User: An arginine sits on a loop of phosphoribosylglycinamide formyltransferase, an enzyme of purine synthesis, here from Pseudomonadota. How does a 73-residue minibinder meet it?

The target is: MRTRPLKLGFLASANGSSAQAVMDAIEGGRLNAEACLMVSNNRSAAALAWAQDRGVPALCVPTAADPEAADRRLADEMAARGVELIVMSGYLRRLGPAVLGRYGGRILNIHPGPLPDFGGQGMYGRRVHEAVLAAGLAESSIVIHLVDEEYDHGPELARRRVPIQPGDTPETLEARVKAMEPAFFVETLQQIASGALELPDAA

The starting binder is: MLKKIKKAFPDADAEDFDEVVDAIEAYAAKYGYPIFDKDVHFSGNASEEDIEKLLKKREKYDLDADKIEKILK

The two are predicted to dock like this:
């Protein structure tokens, strides 16, 4: 059983709603973790301001002008803060070899639909729910997985079933999934922090 | 294309440049254009609300539909 707080780093391009839920759980004593750093590529990301207001270190690392330098800087900044596990919360930029090498097997993402069939490039936002409904499934799911160089392809860590109701639209299914995501991510991190869910060997 | 964006915003620092790129990619996502930068991706990590927030930054950079579509085409 882990007695030291799990040291978390966060990546977001906009709101970082999952990251906010995780930070709330830490602050409320529901998760034995420390929010060590929030990073966004976007200087206007609400996630940055939200983190700053809570006393969590926040940093803008833009990527588009020099992706290789940004990759190295991101890896270095996370390591300098003692980050053990990276939580992606709406981060829209591809991770490079410095981050993936340093944090291999230690980067988590959450996908609002079944994998592998409803993931990958282009399967975002309401489109995920449109596709699930068009396929006629009896239920959807939320998947937390490790991140590698391929979109939504890393090993699955946890899955939560989401009921599909008669008359659901992409909007109502999206709302149901969004309502369930925060608790699911926090619960998964609780299991990692306690040792109930074991991560694979680090890269 | 990032070169087209850099030409249109030659004085933008790296932080402003990223914000412009995000706004243009959000426009592409919303209006059905192909994603133009392979290092930007929209997968399950992008909510509809996130896309709308990125898109709002068009006003800061005077990015109307004509300018964006010239960059995307």
């Amino acid at each position: 059983m882990r007695t030291r707080p799990l040291k978390l780093g966060f990546l977001a391009s906009a709101n970082g709603s999952s990251a906010q839920a995780v930070m709330d759980a830490i602050e409320g004593g529901r998760l034995n973790a420390e929010a060590c750093l929030m990073v966004s590529n976007n200087r206007s990301a609400a996630a940055l301001a939200w983190a700053q207001d809570r006393g969590v270190p926040a940093l803008c690392v833009p990527t588009a002008a020099d992706p290789e330098a940004a990759d190295r800087r991101l890896a270095d900044e996370m390591a300098a803060r003692g980050v053990e596990l990276i939580v992606m919360s709406g981060y829209l930029r591809r991770l490079g070899p410095a981050v993936l090498g340093r944090y291999g097997g230690r980067i988590l993402n959450i996908h609002p639909g079944p994998l592998p069939d409803f993931g990958g490039q282009g399967m975002y936002g309401r489109r995920v729910h449109e596709a699930v409904l068009a396929a006629g499934l009896a239920e959807s799911s939320i998947v937390i997985h490790l991140v590698d160089e391929e979109y939504d392809h890393g090993p699955e860590l946890a899955r939560r079933r989401v009921p599909i109701q008669p008359g659901d639209t992409p909007e109502t299914l999206e709302a149901r999934v969004k309502a369930m995501e925060p608790a699911f991510f926090v619960e998964t991190l609780q299991q990692i922090a306690s040792g109930a869910l074991e991560l694979p060997d680090a890269a | 294309m990032l070169k087209k964006i850099k030409k249109a915003f030659p004085d933008a620092d790296a932080e402003d440049f990223d914000e412009v790129v995000d706004a243009i990619e959000a426009y592409a996502a919303k209006y059905g254009y192909p994603i133009f930068d392979k290092d930007v991706h929209f997968s399950g990590n992008a909510s509809e609300e996130d896309i709308e927030k990125l898109l709002k930054k068009r006003e800061k950079y005077d990015l109307d539909a004509d300018k964006i579509e010239k960059i995307l085409k």

Model: That is the target's Arg93, which forms salt bridges with Asp18 and Asp22 on the binder's second helix. A binder loop and the third helix extend the interface. Every structure and outcome here is predicted by a model, and no binding has been measured.

User: What do the binder edits E48K and E49Q do?

Model: The design scores below the start. Glu48 loses its hold on the target's Arg126, and Glu49 gives up a salt bridge to the target's Lys178 and a hydrogen bond to its Asn15. Removing two acids from this partly basic patch probably costs more than relieving repulsion from the target's Glu174 gains.

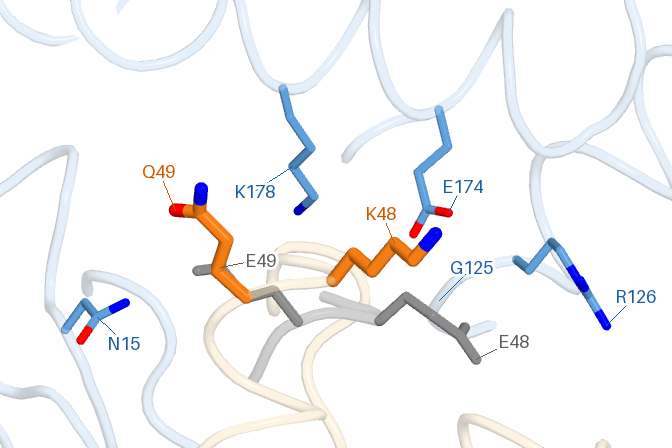
E48K and E49Q near the target's Asn15, Arg126 and Lys178, with old side chains gray, new ones orange and target residues blue. In every panel, a dashed line is a polar contact in that particular model; the description keeps to bonds found in a majority of the models.

User: And A14E with E19A?

Model: They score far below the start. Binder position 14 still rests on the target's Pro62, but alanine at 19 reaches neither Arg43 nor Ser44 of the target. That lost polar contact is a plausible cause, though the edits are not separated.

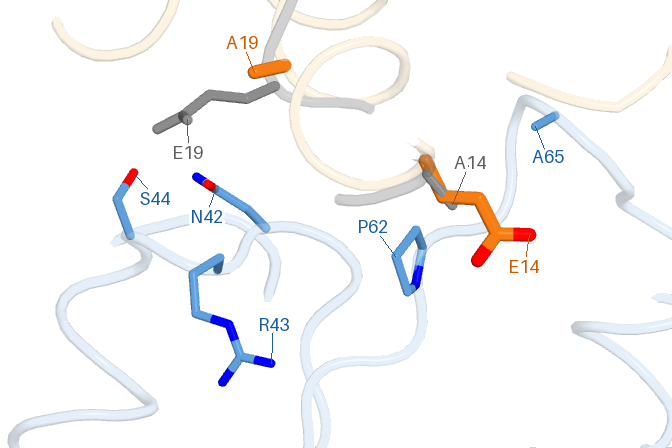
A14E and E19A beside the target's Arg43, Ser44 and Pro62.

User: What about E19D and F42L?

Model: This pair also scores far below the start. Leucine keeps the binder loop against the target's Leu92 and Tyr124. The shorter Asp19 pairs with the target's Arg43 but loses its Ser44, and the binder's Asp22 loses hydrogen bonds to the target's Asn41 and Asn42, suggesting a disturbed polar network.

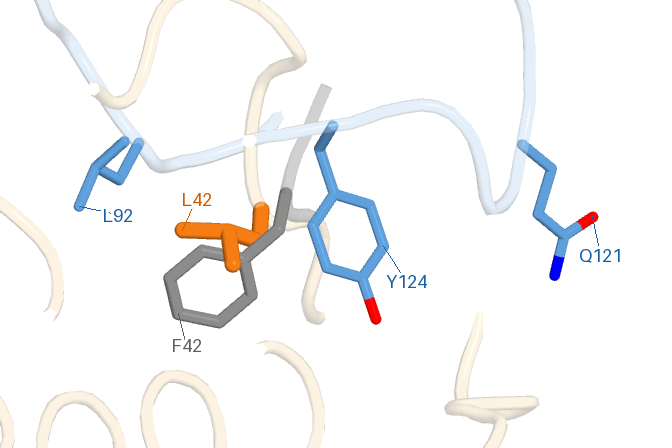
F42L with the target's Leu92, Gln121 and Tyr124.

User: How do E15T, F17R, F42M and K53I fare together?

Model: Far below the start is where they score. Thr15 cannot keep the salt bridge to the target's Arg43, Arg17 gives up phenylalanine's packing on the target's Ala64 and Ala65, and Met42 leaves the target's Leu92 and Tyr124. Ile53 trades a hydrogen bond to the target's Asn15 for nonpolar contact. Any of these could contribute.

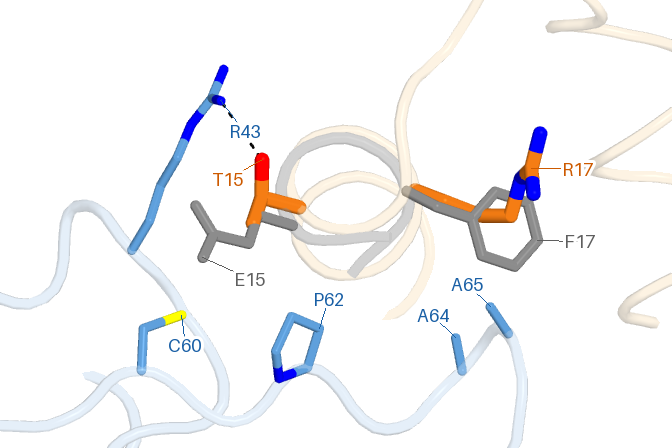
E15T and F17R near the target's Arg43, Pro62, Ala64 and Ala65.

User: What happens with D18K and F42G?

Model: The design scores far below the start, and its position on the target becomes uncertain. The binder's Asp18 links the target's Asn41, Arg93 and the backbone of Thr63 and Ala64. Lysine likely brings the wrong charge for that spot, while glycine removes the loop's nonpolar side chain.

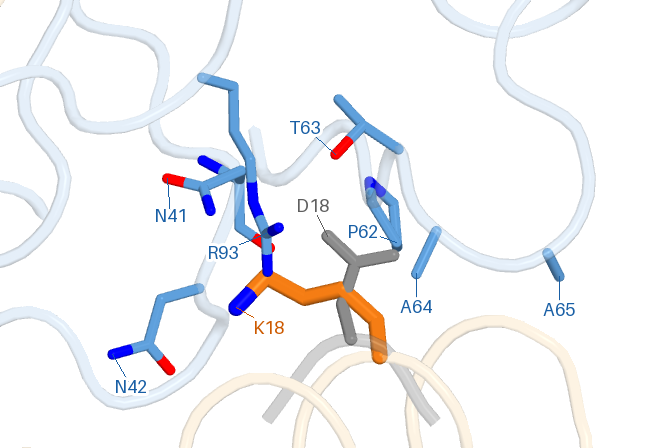
D18K among the target's Asn41, Thr63, Ala64 and Arg93.

User: And D22Q, G32F, D39Y and F42S?

Model: Together they score far below the start. Gln22 keeps hydrogen bonds to the target's Asn41 and Asn42 but, being neutral, loses the salt bridge to its Arg93. Ser42 abandons the target's Leu92 and Tyr124, and neither new aromatic ring finds a firm contact to compensate.

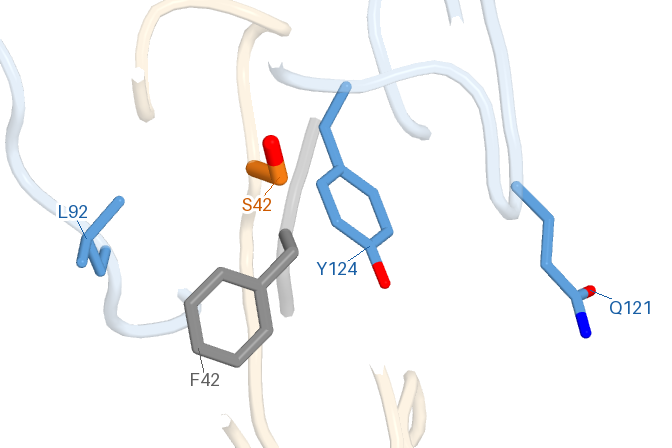
F42S beside the target's Leu92 and Tyr124.

User: What comes of E15D, D18S, E19Q and D50Y?

Model: They score far below the start, with no reliable docking arrangement. Three of the binder's acids are removed and another shortened, which probably undermines pairing with the target's Arg43 and Arg93.

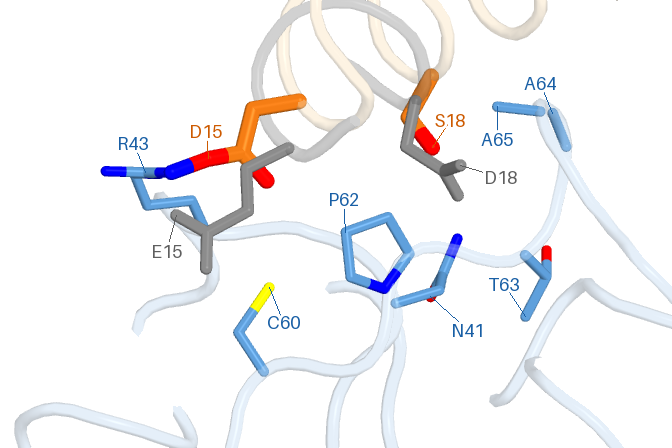
D18S and E15D near the target's Asn41, Arg43 and Thr63.

User: Suppose two charges are reversed, with D22K and K57E?

Model: That scores far below the start, and the model cannot settle on a placement. Lys22 would face the target's Arg93, so repulsion is a reasonable guess. Glu57 also replaces a lysine that hydrogen-bonds to the target's Ser44.

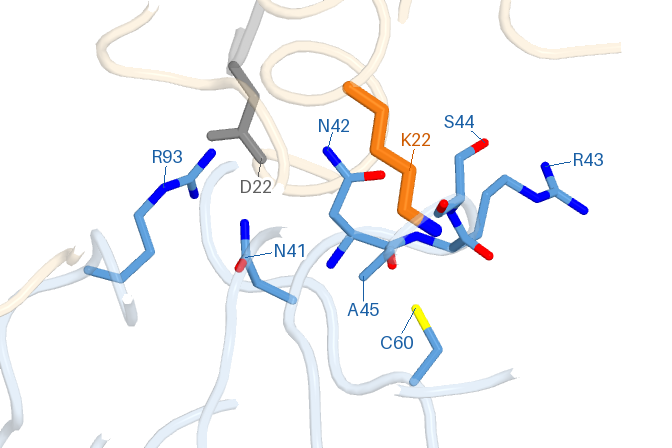
D22K, laid onto the earlier design's pose, near the target's Asn41, Asn42 and Arg93.

User: What about D18I and F42I?

Model: The score falls far below the start's, again without a dependable pose. Isoleucine at binder position 18 can supply none of aspartate's side-chain hydrogen bonds or charge. The effect of Ile42 cannot be read separately.

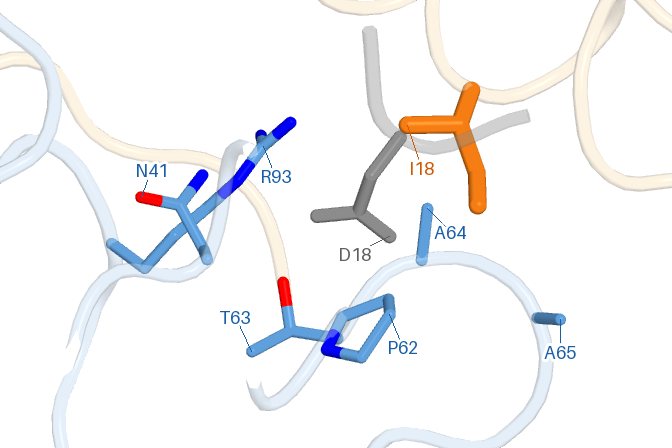
D18I with the target's Asn41, Thr63 and Arg93.

User: And D18E, D39Y, N45D and A46I?

Model: This design scores above the start and becomes the best design so far. The longer Glu18 keeps the salt bridge to the target's Arg93 and adds a hydrogen bond to the side chain of its Thr63. In the binder loop, Tyr39 lies on the target's Pro67, Asp45 hydrogen-bonds to its Gly90 backbone, and Ile46 packs against its Gly90 and Leu92. The gain belongs to the four edits jointly, and all carry forward.

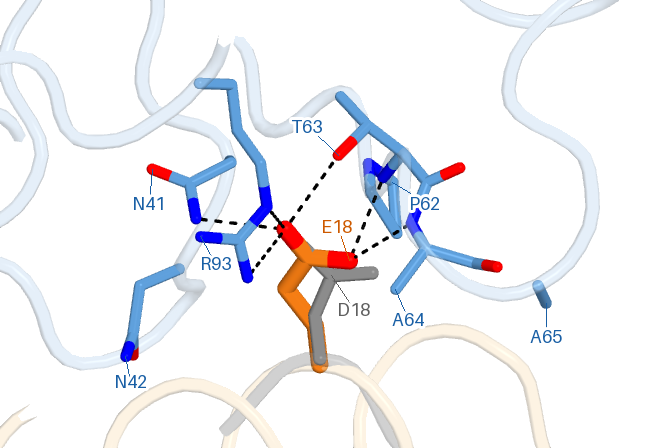
D18E among the target's Asn41, Thr63, Ala64 and Arg93.

User: What do F42I and G44S do on that background?

Model: They score above the best design so far, and both are kept. The binder's new Ser44 retains a backbone hydrogen bond with the target's Gly125 and adds a side-chain one to its His111, which may explain the gain. Ile42 leaves the target's Leu92 but stays on its Tyr124, so this position need not be aromatic.

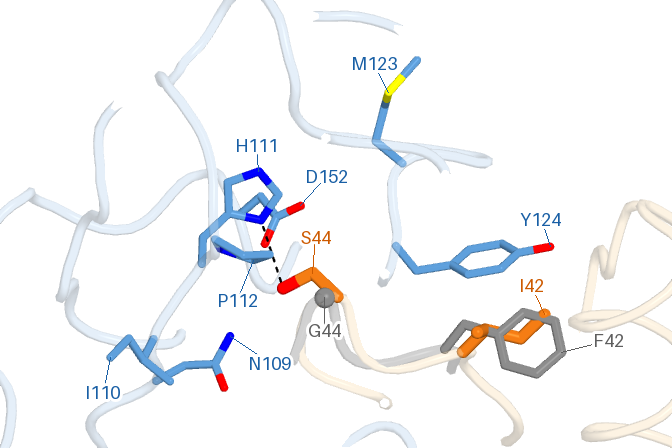
G44S and F42I beside the target's His111 and Tyr124.

User: How about F17W, E18Y, D37Y and E48D?

Model: The set scores far below the best design so far, and no trustworthy pose emerges. Tyrosine at 18 removes the acid facing the target's Arg93, and with tryptophan next door it may crowd the target's loop around Ala64.

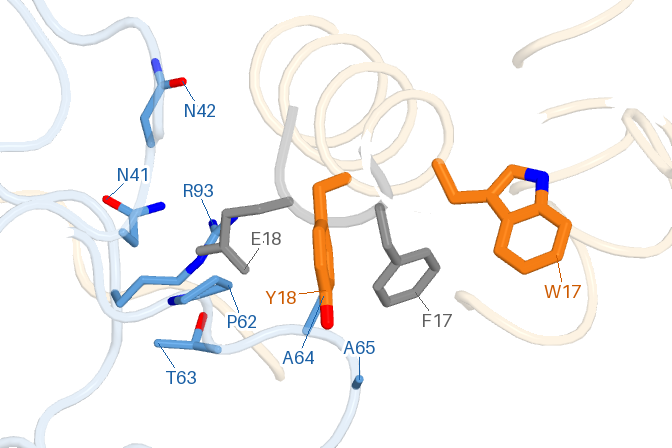
E18Y and F17W near the target's Thr63, Ala64 and Arg93.

User: And L54F with R58A?

Model: They score far below the best design so far. Phe54 reaches beyond the target's Ala14 to its Ser13 and Leu92, while position 58 has no stable contact either way. The binder's Asp50 and Lys53 each lose a contact with the target's Asn15, so the ring may displace the third helix, but the contacts hardly explain so large a drop.

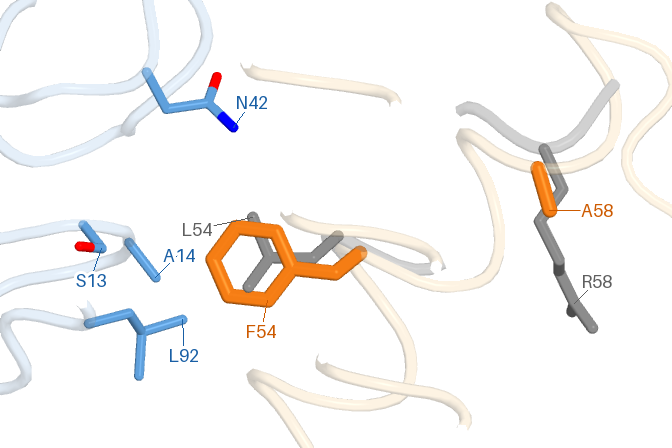
L54F and R58A with the target's Ser13, Ala14 and Leu92.

User: What is the effect of E25L and S43P?

Model: The pair scores above the best design so far and takes its place. Pro43 extends serine's contact with the target's Gly90 to its Tyr91 and Leu92. Leu25 gives up a salt bridge to the target's Arg93 but stays on Leu92, which the binder's Asp22 and His41 now also touch. Nonpolar cover probably suits this leucine, and proline may stiffen the binder loop.

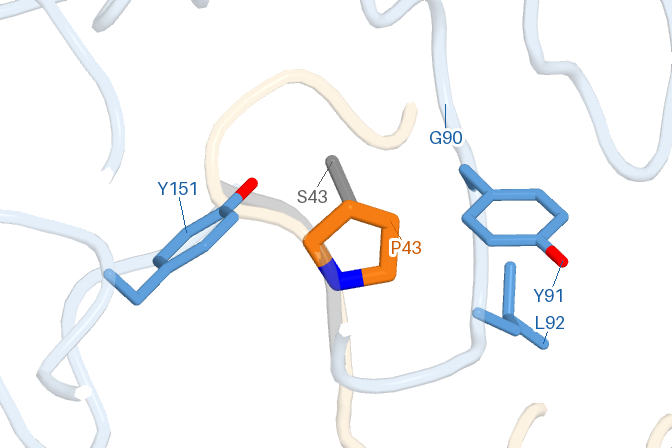
S43P against the target's Gly90, Tyr91 and Leu92.

User: What about D37Q and V40D?

Model: The design scores below the best design so far. Asp40 turns valine's packing on the target's Arg93 into a salt bridge, but position 37 loses its backbone hydrogen bond to the target's Arg94, and the binder's His41 slips off the target's Leu92. The extra charge pair apparently does not repay those losses.

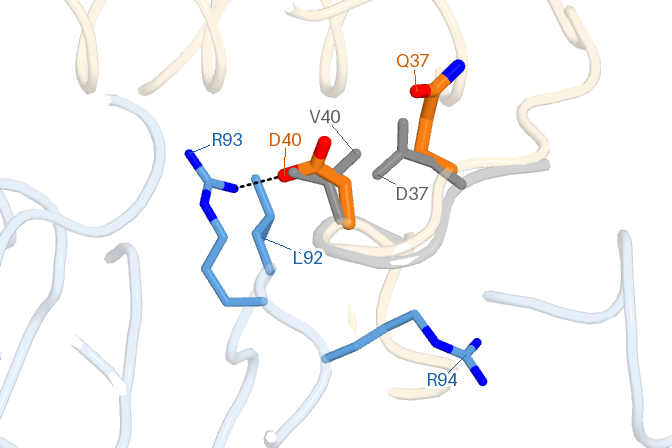
V40D and D37Q beside the target's Leu92, Arg93 and Arg94.

User: And F36Q with S47W?

Model: They score about level with the best design so far, which stays unchanged. Trp47 packs on the target's Ser17 and Lys178 and hydrogen-bonds to its Glu181, while Gln36 only grazes the target's Gln121, where phenylalanine packed. Gains and losses may cancel.

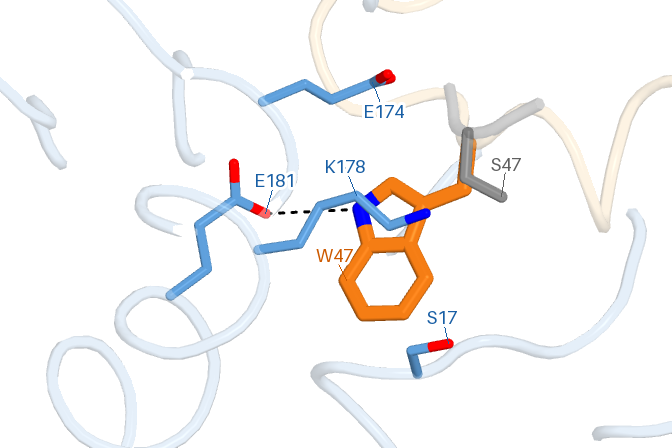
S47W among the target's Ser17, Lys178 and Glu181.

User: How do V40I and P43M fare?

Model: Their score lands far below that of the best design so far. Ile40 packs on the target's Arg93 as valine does, but Met43 moves from the target's Gly90, Tyr91 and Leu92 to its Met88. The binder's Leu25 loses the target's Leu92 too, so replacing proline is the likelier cause.

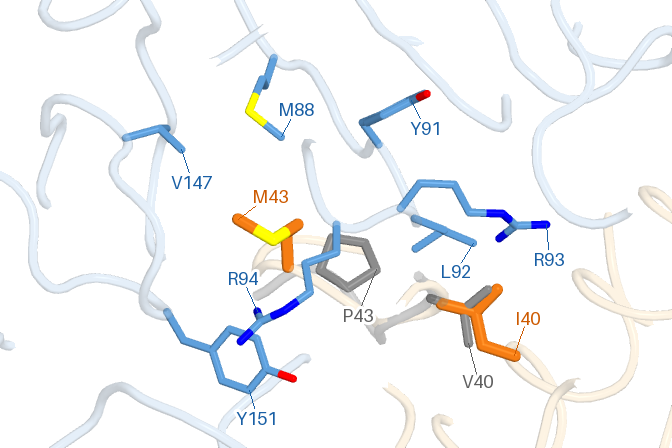
P43M and V40I near the target's Met88, Tyr91, Leu92 and Arg93.

User: What about E18H and K53Q?

Model: This scores far below the best design so far. Gln53 keeps a hydrogen bond to the target's Asn15. His18 still hydrogen-bonds to the target's Arg93, but loses the salt bridge and the link to its Asn41, again suggesting that an acid belongs here.

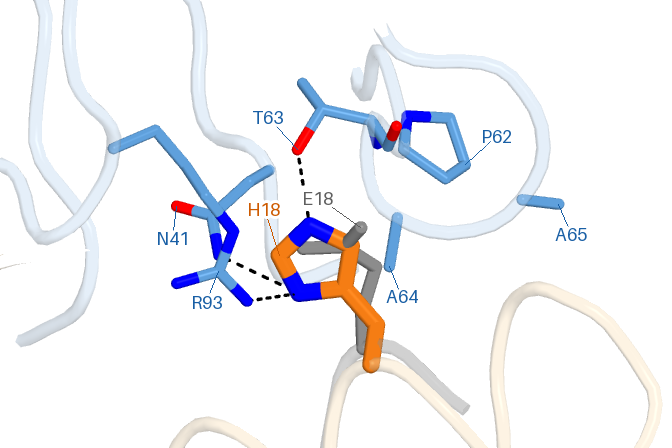
E18H with the target's Asn41, Thr63 and Arg93.

User: Which design is best overall?

Model: The one carrying D18E, E25L, D39Y, F42I, S43P, G44S, N45D and A46I. It scores far above the start, with a confidently predicted interface.

Its sequence is: MLKKIKKAFPDADAEDFEEVVDAILAYAAKYGYPIFDKYVHIPSDISEEDIEKLLKKREKYDLDADKIEKILK

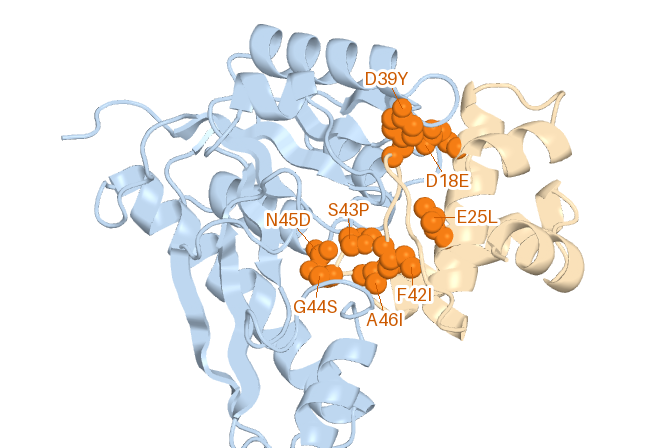
The final complex, with the target pale blue, the binder pale orange and side chains that differ from the start as orange spheres.

User: So what does this target want from a binder?

Model: The predictions favor an acidic second helix: binder Glu18 and Asp22 against the target's Arg93 and Asn41, and binder Glu15, Asp16 and Glu19 against its Arg43. They also favor nonpolar binder residues, with Phe17 on the target's Ala64, Leu25 and Pro43 on its Leu92, Tyr39 on its Pro67, and Ile42 and Ile46 on its Tyr124. Small polar side chains at binder positions 44 and 45 suit the target's His111 and Gly90 backbone.

Because edits come in groups, single preferences remain inferences. Still, every design that removes the acid at binder position 18, 19 or 22 scores far below the best design so far, as do those with methionine at 43 or phenylalanine at 54. The predictions favor avoiding those changes, and distrusting any new contact that comes at the expense of its neighbors.